The target was a bacterial UDP-glucose/GDP-mannose dehydrogenase C-terminal domain-containing protein.

Target sequence: MPRHVIGLIQDGLNEYEKAIKGSKILIIGVAYKPDIDDIRESPALDIIGLLKRKGADVVYHDPYIPQLIVEETFEMECVIDLNGAVSDADCVVIVTNHSNYDYEAILAASKCIVDTRNALGQLGRNNPKVFRL

Starting nanobody, numbered sequentially along the chain: EVQLQESGGGLVQAGGSLRLSCAASGRTDSIYSMGWFRQAPGKEREFVAEIYLSRGTTYYADSVKGRFTISRDNAKNTVYLQMNSLKPEDTAVYYCAALAFIGPAEIYWGQGTQVTVSS

The two are predicted to dock like this:
């Protein structure tokens, strides 16, 4: 599943002639399940690790996870400015579909967006910015 | 709850400096980062700077890099924004913000302090 998500990120960035290396990538949701504060076995950890090794500039937001460490190497903290991070990202990646996000606003401000949970639902249908599954 | 009190705003000539302060009170143990946003007349509020309180990692908007420095004093639950080489474009109300995890993450805002840079 994480490798599949990396492929979707590459597809999204390719539409803008960008490589993963040097791209700004925002991970939205890192908890294992929606609306909980448990990160154990979250696919977000593997996705972040792969992206960091490919040289991406990765940041995240999660309303339940204030900080995290990937592979005891990549220490990260939840960004304060979600809206600014969405606008700045070359690719936004939804990994955990927490119910307290404003997905319409996130989609509108995104350059391209990878949706791994169908969090966008009907908002993501027939939208050229959206890459899913 | 978290309360934030800004100070240090004012009027300054272009090329000058100001130092803003923001003191946090209330549930300060729940605060993971603090920062500054600003809002110029007729514009939306925009990010300026953030500091993570545990490790001191800092982030800046491109428009202020090299001119502004955010710092912290964890013993006083206070962050500072040193603003150097000020330009008329920096004129705005500056808001302190804190990201706290009491339940789900929430941003707490100060009342704002006016910074005016005259040409």
């Amino acid at each position: 599943m994480p490798r599949h998500v990396i492929g979707l990120i590459q597809d999204g960035l390719n539409e803008y002639e960008k490589a993963i290396k040097g791209s700004k990538i925002l991970i939205i949701g890192v908890a294992y399940k929606p609306d909980i504060d448990d990160i154990r076995e979250s696919p977000a950890l593997d996705i972040i690790g792969l992206l960091k090794r490919k040289g991406a500039d990765v940041v995240y937001h999660d309303p339940y996870i204030p900080q995290l460490i990937v592979e005891e190497t990549f220490e990260m903290e939840c960004v304060i400015d979600l809206n600014g991070a969405v606008s700045d990202a070359d690719c936004v990646v939804i990994v955990t579909n927490h119910s307290n996000y404003d997905y319409e606003a996130i989609l509108a401000a995104s350059k391209c967006i990878v949706d791994t949970r169908n969090a966008l639902g009907q908002l993501g249908r027939n939208n050229p910015k959206v890459f899913r599954l | 709850e978290v309360q934030l009190q800004e100070s240090g705003g004012g009027l300054v000539q272009a090329g000058g400096s100001l130092r803003l302060s923001c003191a946090a009170s209330g549930r300060t143990d729940s605060i993971y980062s603090m920062g500054w946003f600003r809002q110029a007349p007729g514009k939306e509020r925009e990010f300026v700077a953030e500091i993570y309180l545990s490790r001191g990692t800092t982030y800046y908007a491109d428009s202020v890099k090299g001119r502004f420095t955010i710092s912290r004093d964890n013993a006083k639950n206070t962050v500072y924004l040193q603003m150097n080489s000020l330009k008329p474009e920096d004129t705005a109300v500056y808001y302190c913000a804190a990201l706290a995890f009491i339940g789900p993450a929430e941003i707490y805002w100060g009342q704002g302090t006016q910074v005016t840079v005259s040409s």

All structures and outcomes described here are computed predictions, and none has been tested experimentally.

The first step put threonine in place of the nanobody's Tyr32, in CDR1, and glycine in place of Pro104, in CDR3. The model indicated improved binding to the target. Tyr32 had rested against the target's Pro66 and Pro104 against its Tyr64, whereas the smaller replacements only grazed those sites. The contacts did not explain the gain, though glycine may have let CDR3 settle more comfortably. Both changes were carried into the current lead, with neither tested alone.

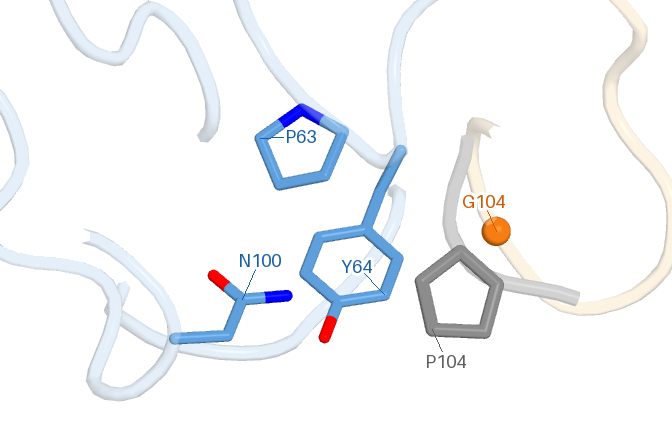
Glycine in place of Pro104 near the target's Pro63, Tyr64 and Asn100, with the old side chain in gray, the new in orange and target residues in blue. Here and below, any dashes link polar atoms that lie close in one sampled model; a bond that most other predictions lack is treated as absent in the text.

The second step tried tyrosine in place of Arg55, in CDR2, and the predicted outcome was a loss of affinity. Arginine had formed salt bridges with Glu75 and Glu77, which lie on a strand of the target. Tyrosine lay against the same glutamates but had no positive charge to offer them. Contact alone seemed a poor substitute for charge pairing on this acidic patch, and Arg55 stayed.

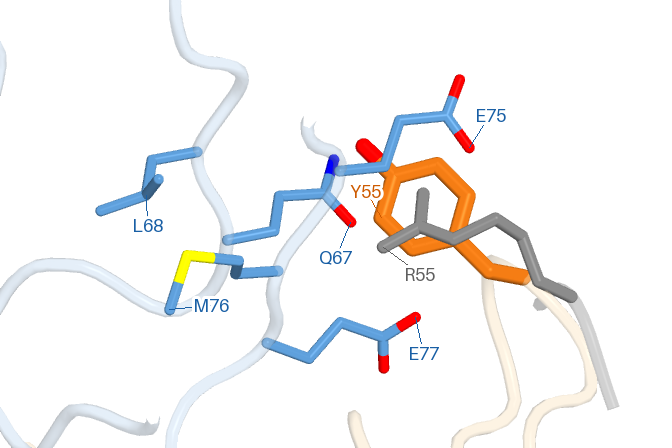
Tyrosine in place of Arg55, with the target's Gln67, Glu75, Met76 and Glu77.

Given leucine in place of Ala98 and glycine in place of Ala105, both in CDR3, the variant was expected to bind far less well than the current lead. Ala98 had only brushed the target's Ile80, while Ala105 had nestled against its Pro63 and made a backbone-to-backbone hydrogen bond with it. The variant could not be placed reliably on the target. Leucine may have crowded the base of the loop, or a second glycine may have left the loop too flexible. Both were discarded.

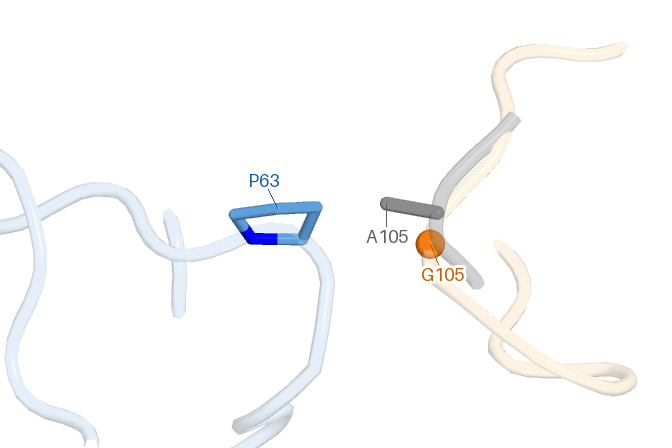
Glycine in place of Ala105, beside the target's Pro63.

With aspartate in place of Ser33 in CDR1, and tyrosine again in place of Arg55, predicted binding weakened sharply. Ser33 had sat at the edge of the target's Ile80, and Arg55 had paired with its glutamates, but no dependable binding mode remained. Tyr55 alone had cost less, so the aspartate probably added to the damage. A negative charge would be poorly accommodated beside a hydrophobic residue on an already acidic surface. The current lead stood.

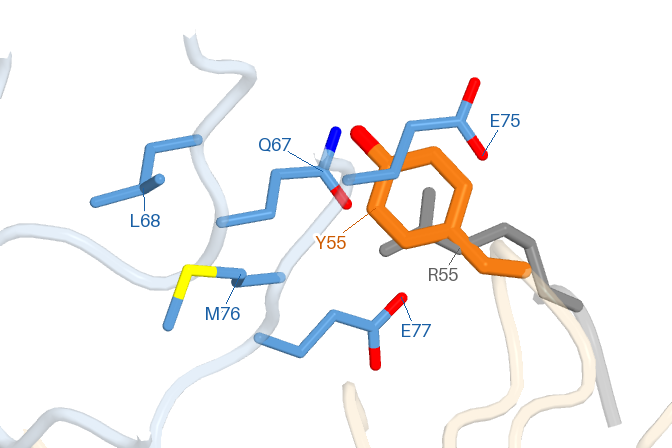
Tyrosine in place of Arg55, shown among the target's Gln67, Leu68, Glu75 and Glu77.

The next step combined aspartate in place of Glu50, in CDR2, with tyrosine in place of Phe101, in CDR3. The model reported impaired binding. The shorter Asp50 still touched the target's Ile80 but lost the hydrogen bond that glutamate had made to its backbone. Tyr101 kept phenylalanine's contacts with the target's Pro63, Tyr64, Ile65, Pro66 and Cys78, and added a hydrogen bond to the backbone of Asp62. That new bond apparently did not offset the lost one, or the cost of burying a hydroxyl. Neither change was kept.

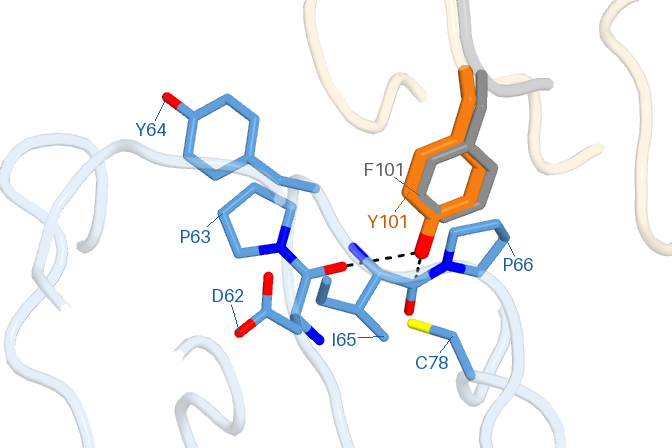
Tyrosine in place of Phe101, with the target's Asp62 to Pro66 and Cys78.

For tyrosine in place of Ala97 and leucine in place of Gly104, both in CDR3, the prediction was a large loss of affinity. The original residues had made only glancing contact, Ala97 with the target's Ile80 and Gly104 with its Pro63 and Tyr64. With the larger pair, the model found no convincing complex, and both were dropped. A lightly touching residue need not mark room to fill, since its small size may be what lets the loop fold.

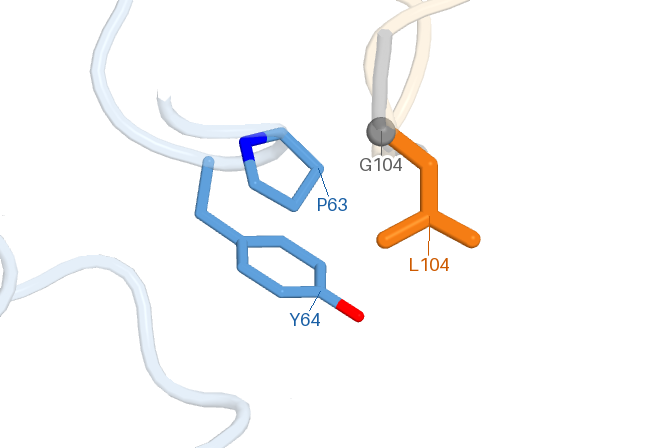
Leucine in place of Gly104, laid onto the earlier design's pose near the target's Pro63 and Tyr64.

A variant with arginine in place of both Ser54, in CDR2, and Leu99, in CDR3, was predicted to trail the current lead by a wide margin. Ser54 had hardly reached the target's Gln67, while Leu99 had made hydrophobic contact with its Cys78 and Ile80. The new arrangement was too uncertain to read for contacts. Burying a charge at position 99 was a plausible cause, although this pair alone could not establish it. The variant was set aside.

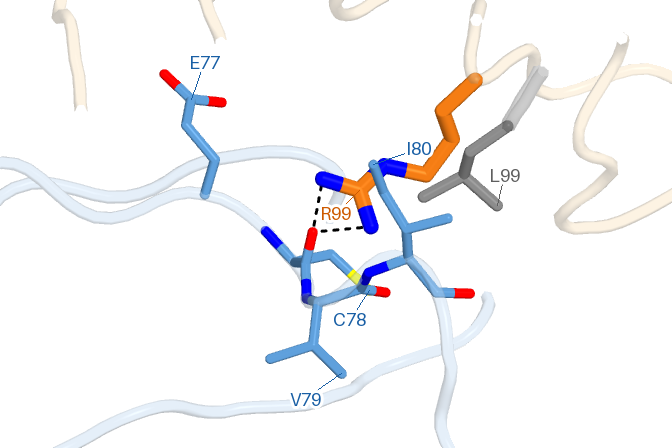
Arginine in place of Leu99, facing the target's Glu77, Cys78, Val79 and Ile80.

With arginine in place of Ser54 as the only change, modelled binding improved. Where serine had just skimmed the target's Gln67, the long, positively charged side chain reached Glu75 and Glu77 and formed salt bridges with them. The result also pointed to Arg99 as the source of the previous step's loss. The same amino acid evidently suited the acidic patch and not the hydrophobic one. Arg54 became part of the current lead.

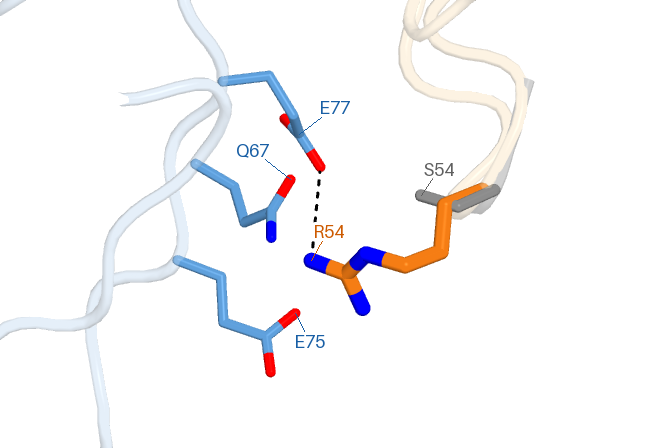
Arginine in place of Ser54, with the target's Gln67, Glu75 and Glu77.

Leucine in place of Glu50 and histidine in place of Arg55 came next, and the model returned severely impaired binding. Leu50 stayed against the target's Ile80 but could not hydrogen-bond to its backbone. His55 made a hydrogen bond to the target's Glu75 but, being shorter and mostly uncharged, lost arginine's salt bridges with Glu75 and Glu77. The framework also slipped, with Phe37 losing the target's Ile80 and Phe47 losing its Asp81. Removing these polar anchors together seemed to have loosened the wider interface, and neither change was adopted.

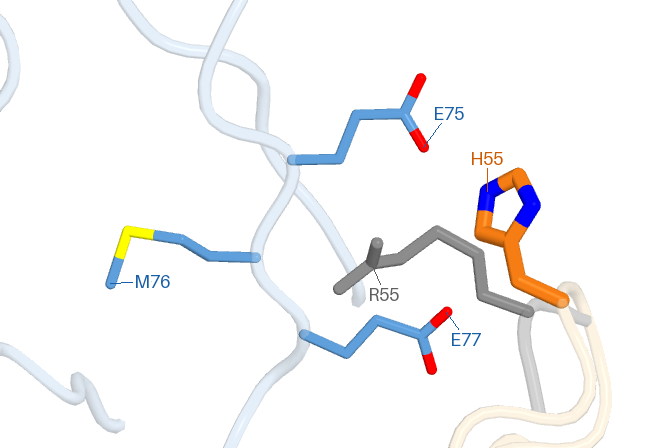
Histidine in place of Arg55, beside the target's Glu75, Met76 and Glu77.

The following step put valine in place of Arg54, with a predicted drop in affinity. The salt bridges to the target's Glu75 and Glu77 disappeared, and valine made no lasting contact of its own. Like serine before it, valine was short and neutral, which supported the inference that this position benefited from reach and positive charge. Arg54 was retained.

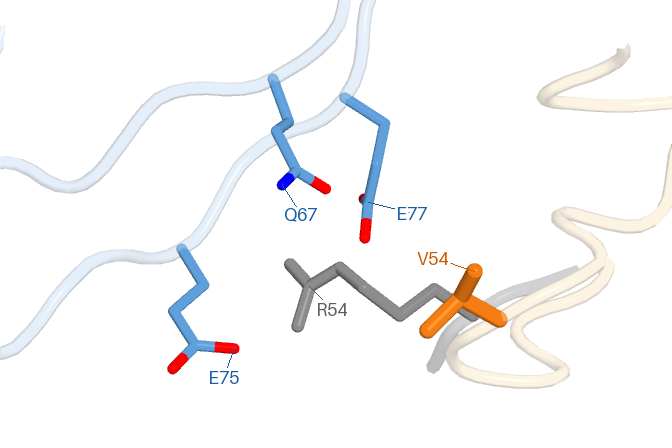
Valine in place of Arg54, near the target's Gln67, Glu75 and Glu77.

With valine in place of Gly35, in CDR1, and methionine in place of Leu99, the variant was expected to be much the weaker binder. Gly35 had lain just within reach of the target's Ile80, and Leu99 had covered Ile80 and Cys78. No trustworthy pose emerged. Methionine preserved hydrophobic character, so the trouble may have been its different shape, or valine taking up space that Ile80 needed. The current lead was unchanged.

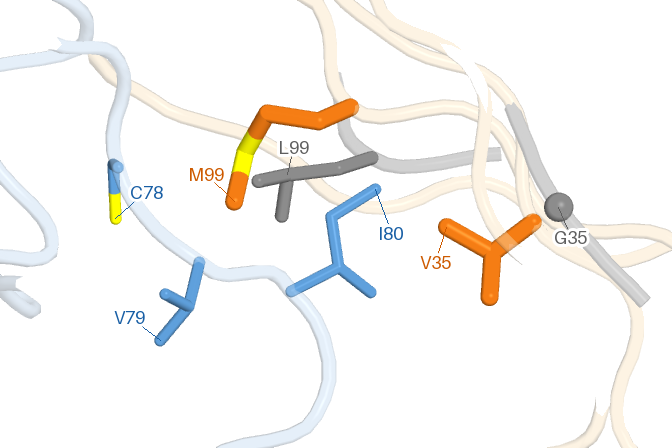
Methionine in place of Leu99 and valine in place of Gly35, with the target's Cys78, Val79 and Ile80.

With proline in place of Ala105, predicted binding fell steeply, and the model could no longer position the nanobody with confidence. Alanine had touched the target's Pro63 and joined it through a backbone hydrogen bond. Proline has no amide hydrogen to donate and restricts the backbone's shape, so it probably disrupted that pairing. Ala105 stayed, illustrating how a side-chain change can matter through the main chain.

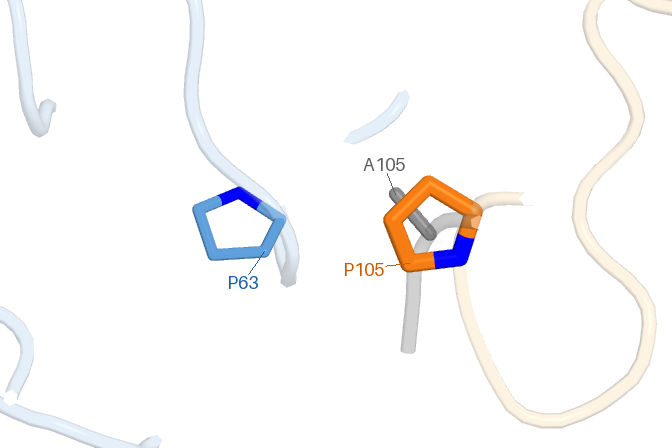
Proline in place of Ala105, next to the target's Pro63.

For tyrosine in place of Ser33, the model indicated greatly impaired binding. Serine's slight contact with the target's Ile80 gave way to a complex with no well-defined arrangement. The ring was probably too large for the space. Taken with the earlier aspartate variant, this suggested that position 33 suited a small, neutral residue, and serine was kept.

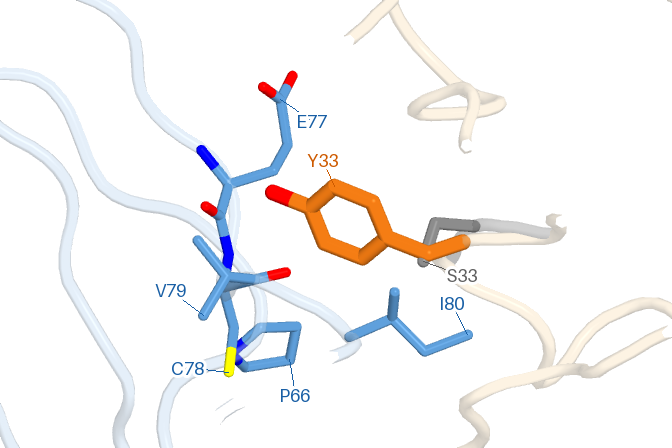
Tyrosine in place of Ser33, laid onto the earlier design's pose near the target's Pro66 and Glu77 to Ile80.

Another step paired tyrosine in place of Arg55 with tryptophan in place of Phe101. The predicted outcome was a major loss of affinity, without a reliable pose. Arg55 had supplied salt bridges and a hydrogen bond to the backbone of the target's Glu75, while Phe101 had fitted between its Pro63 to Pro66 loop and Cys78. Tyr55 had already been unfavorable on an earlier lead, and the larger tryptophan may also have overfilled its site. Both were rejected.

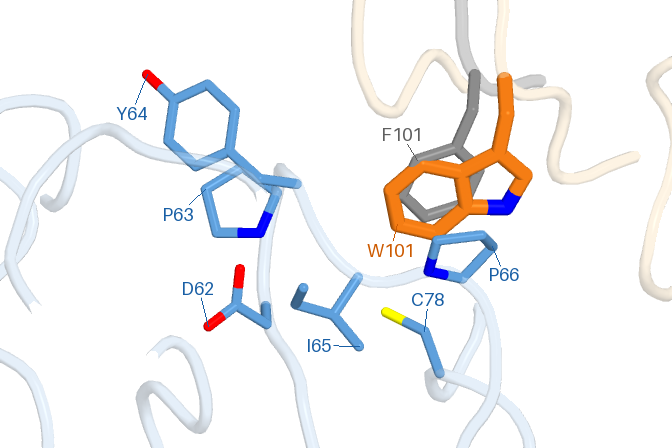
Tryptophan in place of Phe101, with the target's Asp62 to Pro66 and Cys78.

Given asparagine in place of Thr32 and phenylalanine in place of Tyr52, in CDR2, the variant was predicted to outperform the current lead. Threonine had scarcely met the target's Pro66, whereas asparagine lay against it and hydrogen-bonded to its backbone. Tyr52 had by now been contacting only the target's Glu77, and Phe52 extended that contact to Cys78 and Val79. Losing the hydroxyl may have let the ring sit closer to the target. Either change could have driven the gain, and both were carried forward.

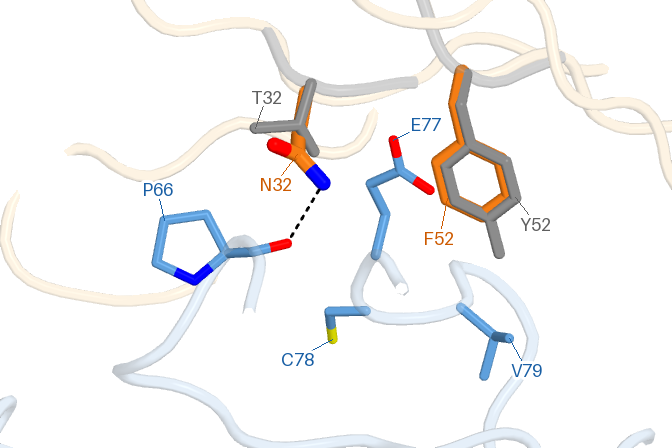
Phenylalanine in place of Tyr52 and asparagine in place of Thr32, with the target's Pro66, Glu77, Cys78 and Val79.

With leucine in place of Phe52 and tyrosine in place of Phe101, modelled binding weakened greatly. Phe52 had spanned the target's Glu77 to Val79, and Phe101 had contacted its Pro63 to Pro66 loop and Cys78, but the variant had no credible placement. Tyr101 had held a pose in an earlier pairing, so losing the flat ring at position 52 may have contributed. Both phenylalanines remained.

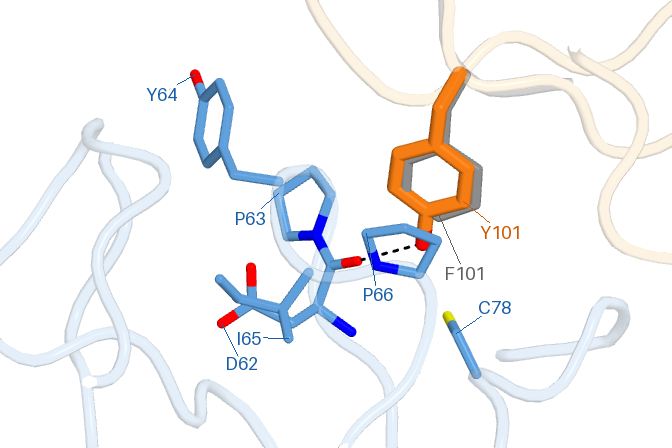
Tyrosine in place of Phe101, shown against the target's Asp62 to Pro66 and Cys78.

The best design overall carried Asn32, Phe52, Arg54 and Gly104. It had a confidently modelled interface and was predicted to bind far better than the starting nanobody.

Its sequence: EVQLQESGGGLVQAGGSLRLSCAASGRTDSINSMGWFRQAPGKEREFVAEIFLRRGTTYYADSVKGRFTISRDNAKNTVYLQMNSLKPEDTAVYYCAALAFIGGAEIYWGQGTQVTVSS

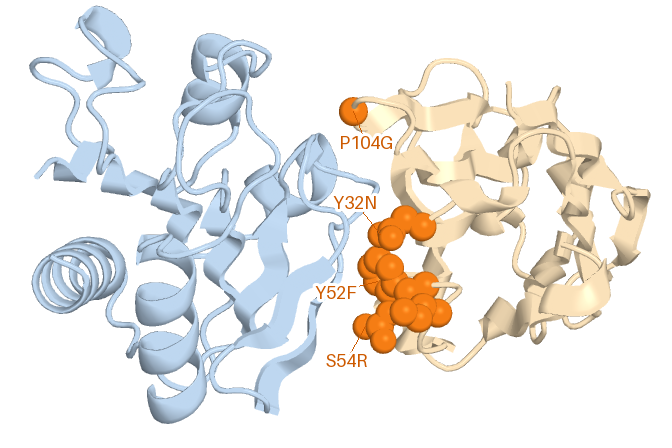
The whole final complex, with the target in pale blue, the binder in pale orange and side chains that differ from the start as orange spheres.

Taken together, the predictions favored long, positively charged side chains at binder positions 54 and 55, facing the target's Glu75 and Glu77. Around the target's Ile80 they favored hydrophobic contact from Leu99, Ile107 and the framework's Phe37, with Phe47 beside the target's Asp81. Phenylalanine was preferred at position 52, along the target's Glu77 to Val79, and at position 101, against its Pro63 to Pro66 loop. Hydrogen bonds to the target's backbone completed the fit, from Asn32 to Pro66, Glu50 to Ile80 and Ala105 to Pro63.

The predictions argued against neutral replacements for the two arginines, a charge at position 99, a bulky or acidic residue at 33 and proline at 105. More tentatively, because the changes came in pairs, they disfavored shortening Glu50 or making it nonpolar, enlarging Phe101, and adding bulk at the small positions 35, 97, 98 and 104.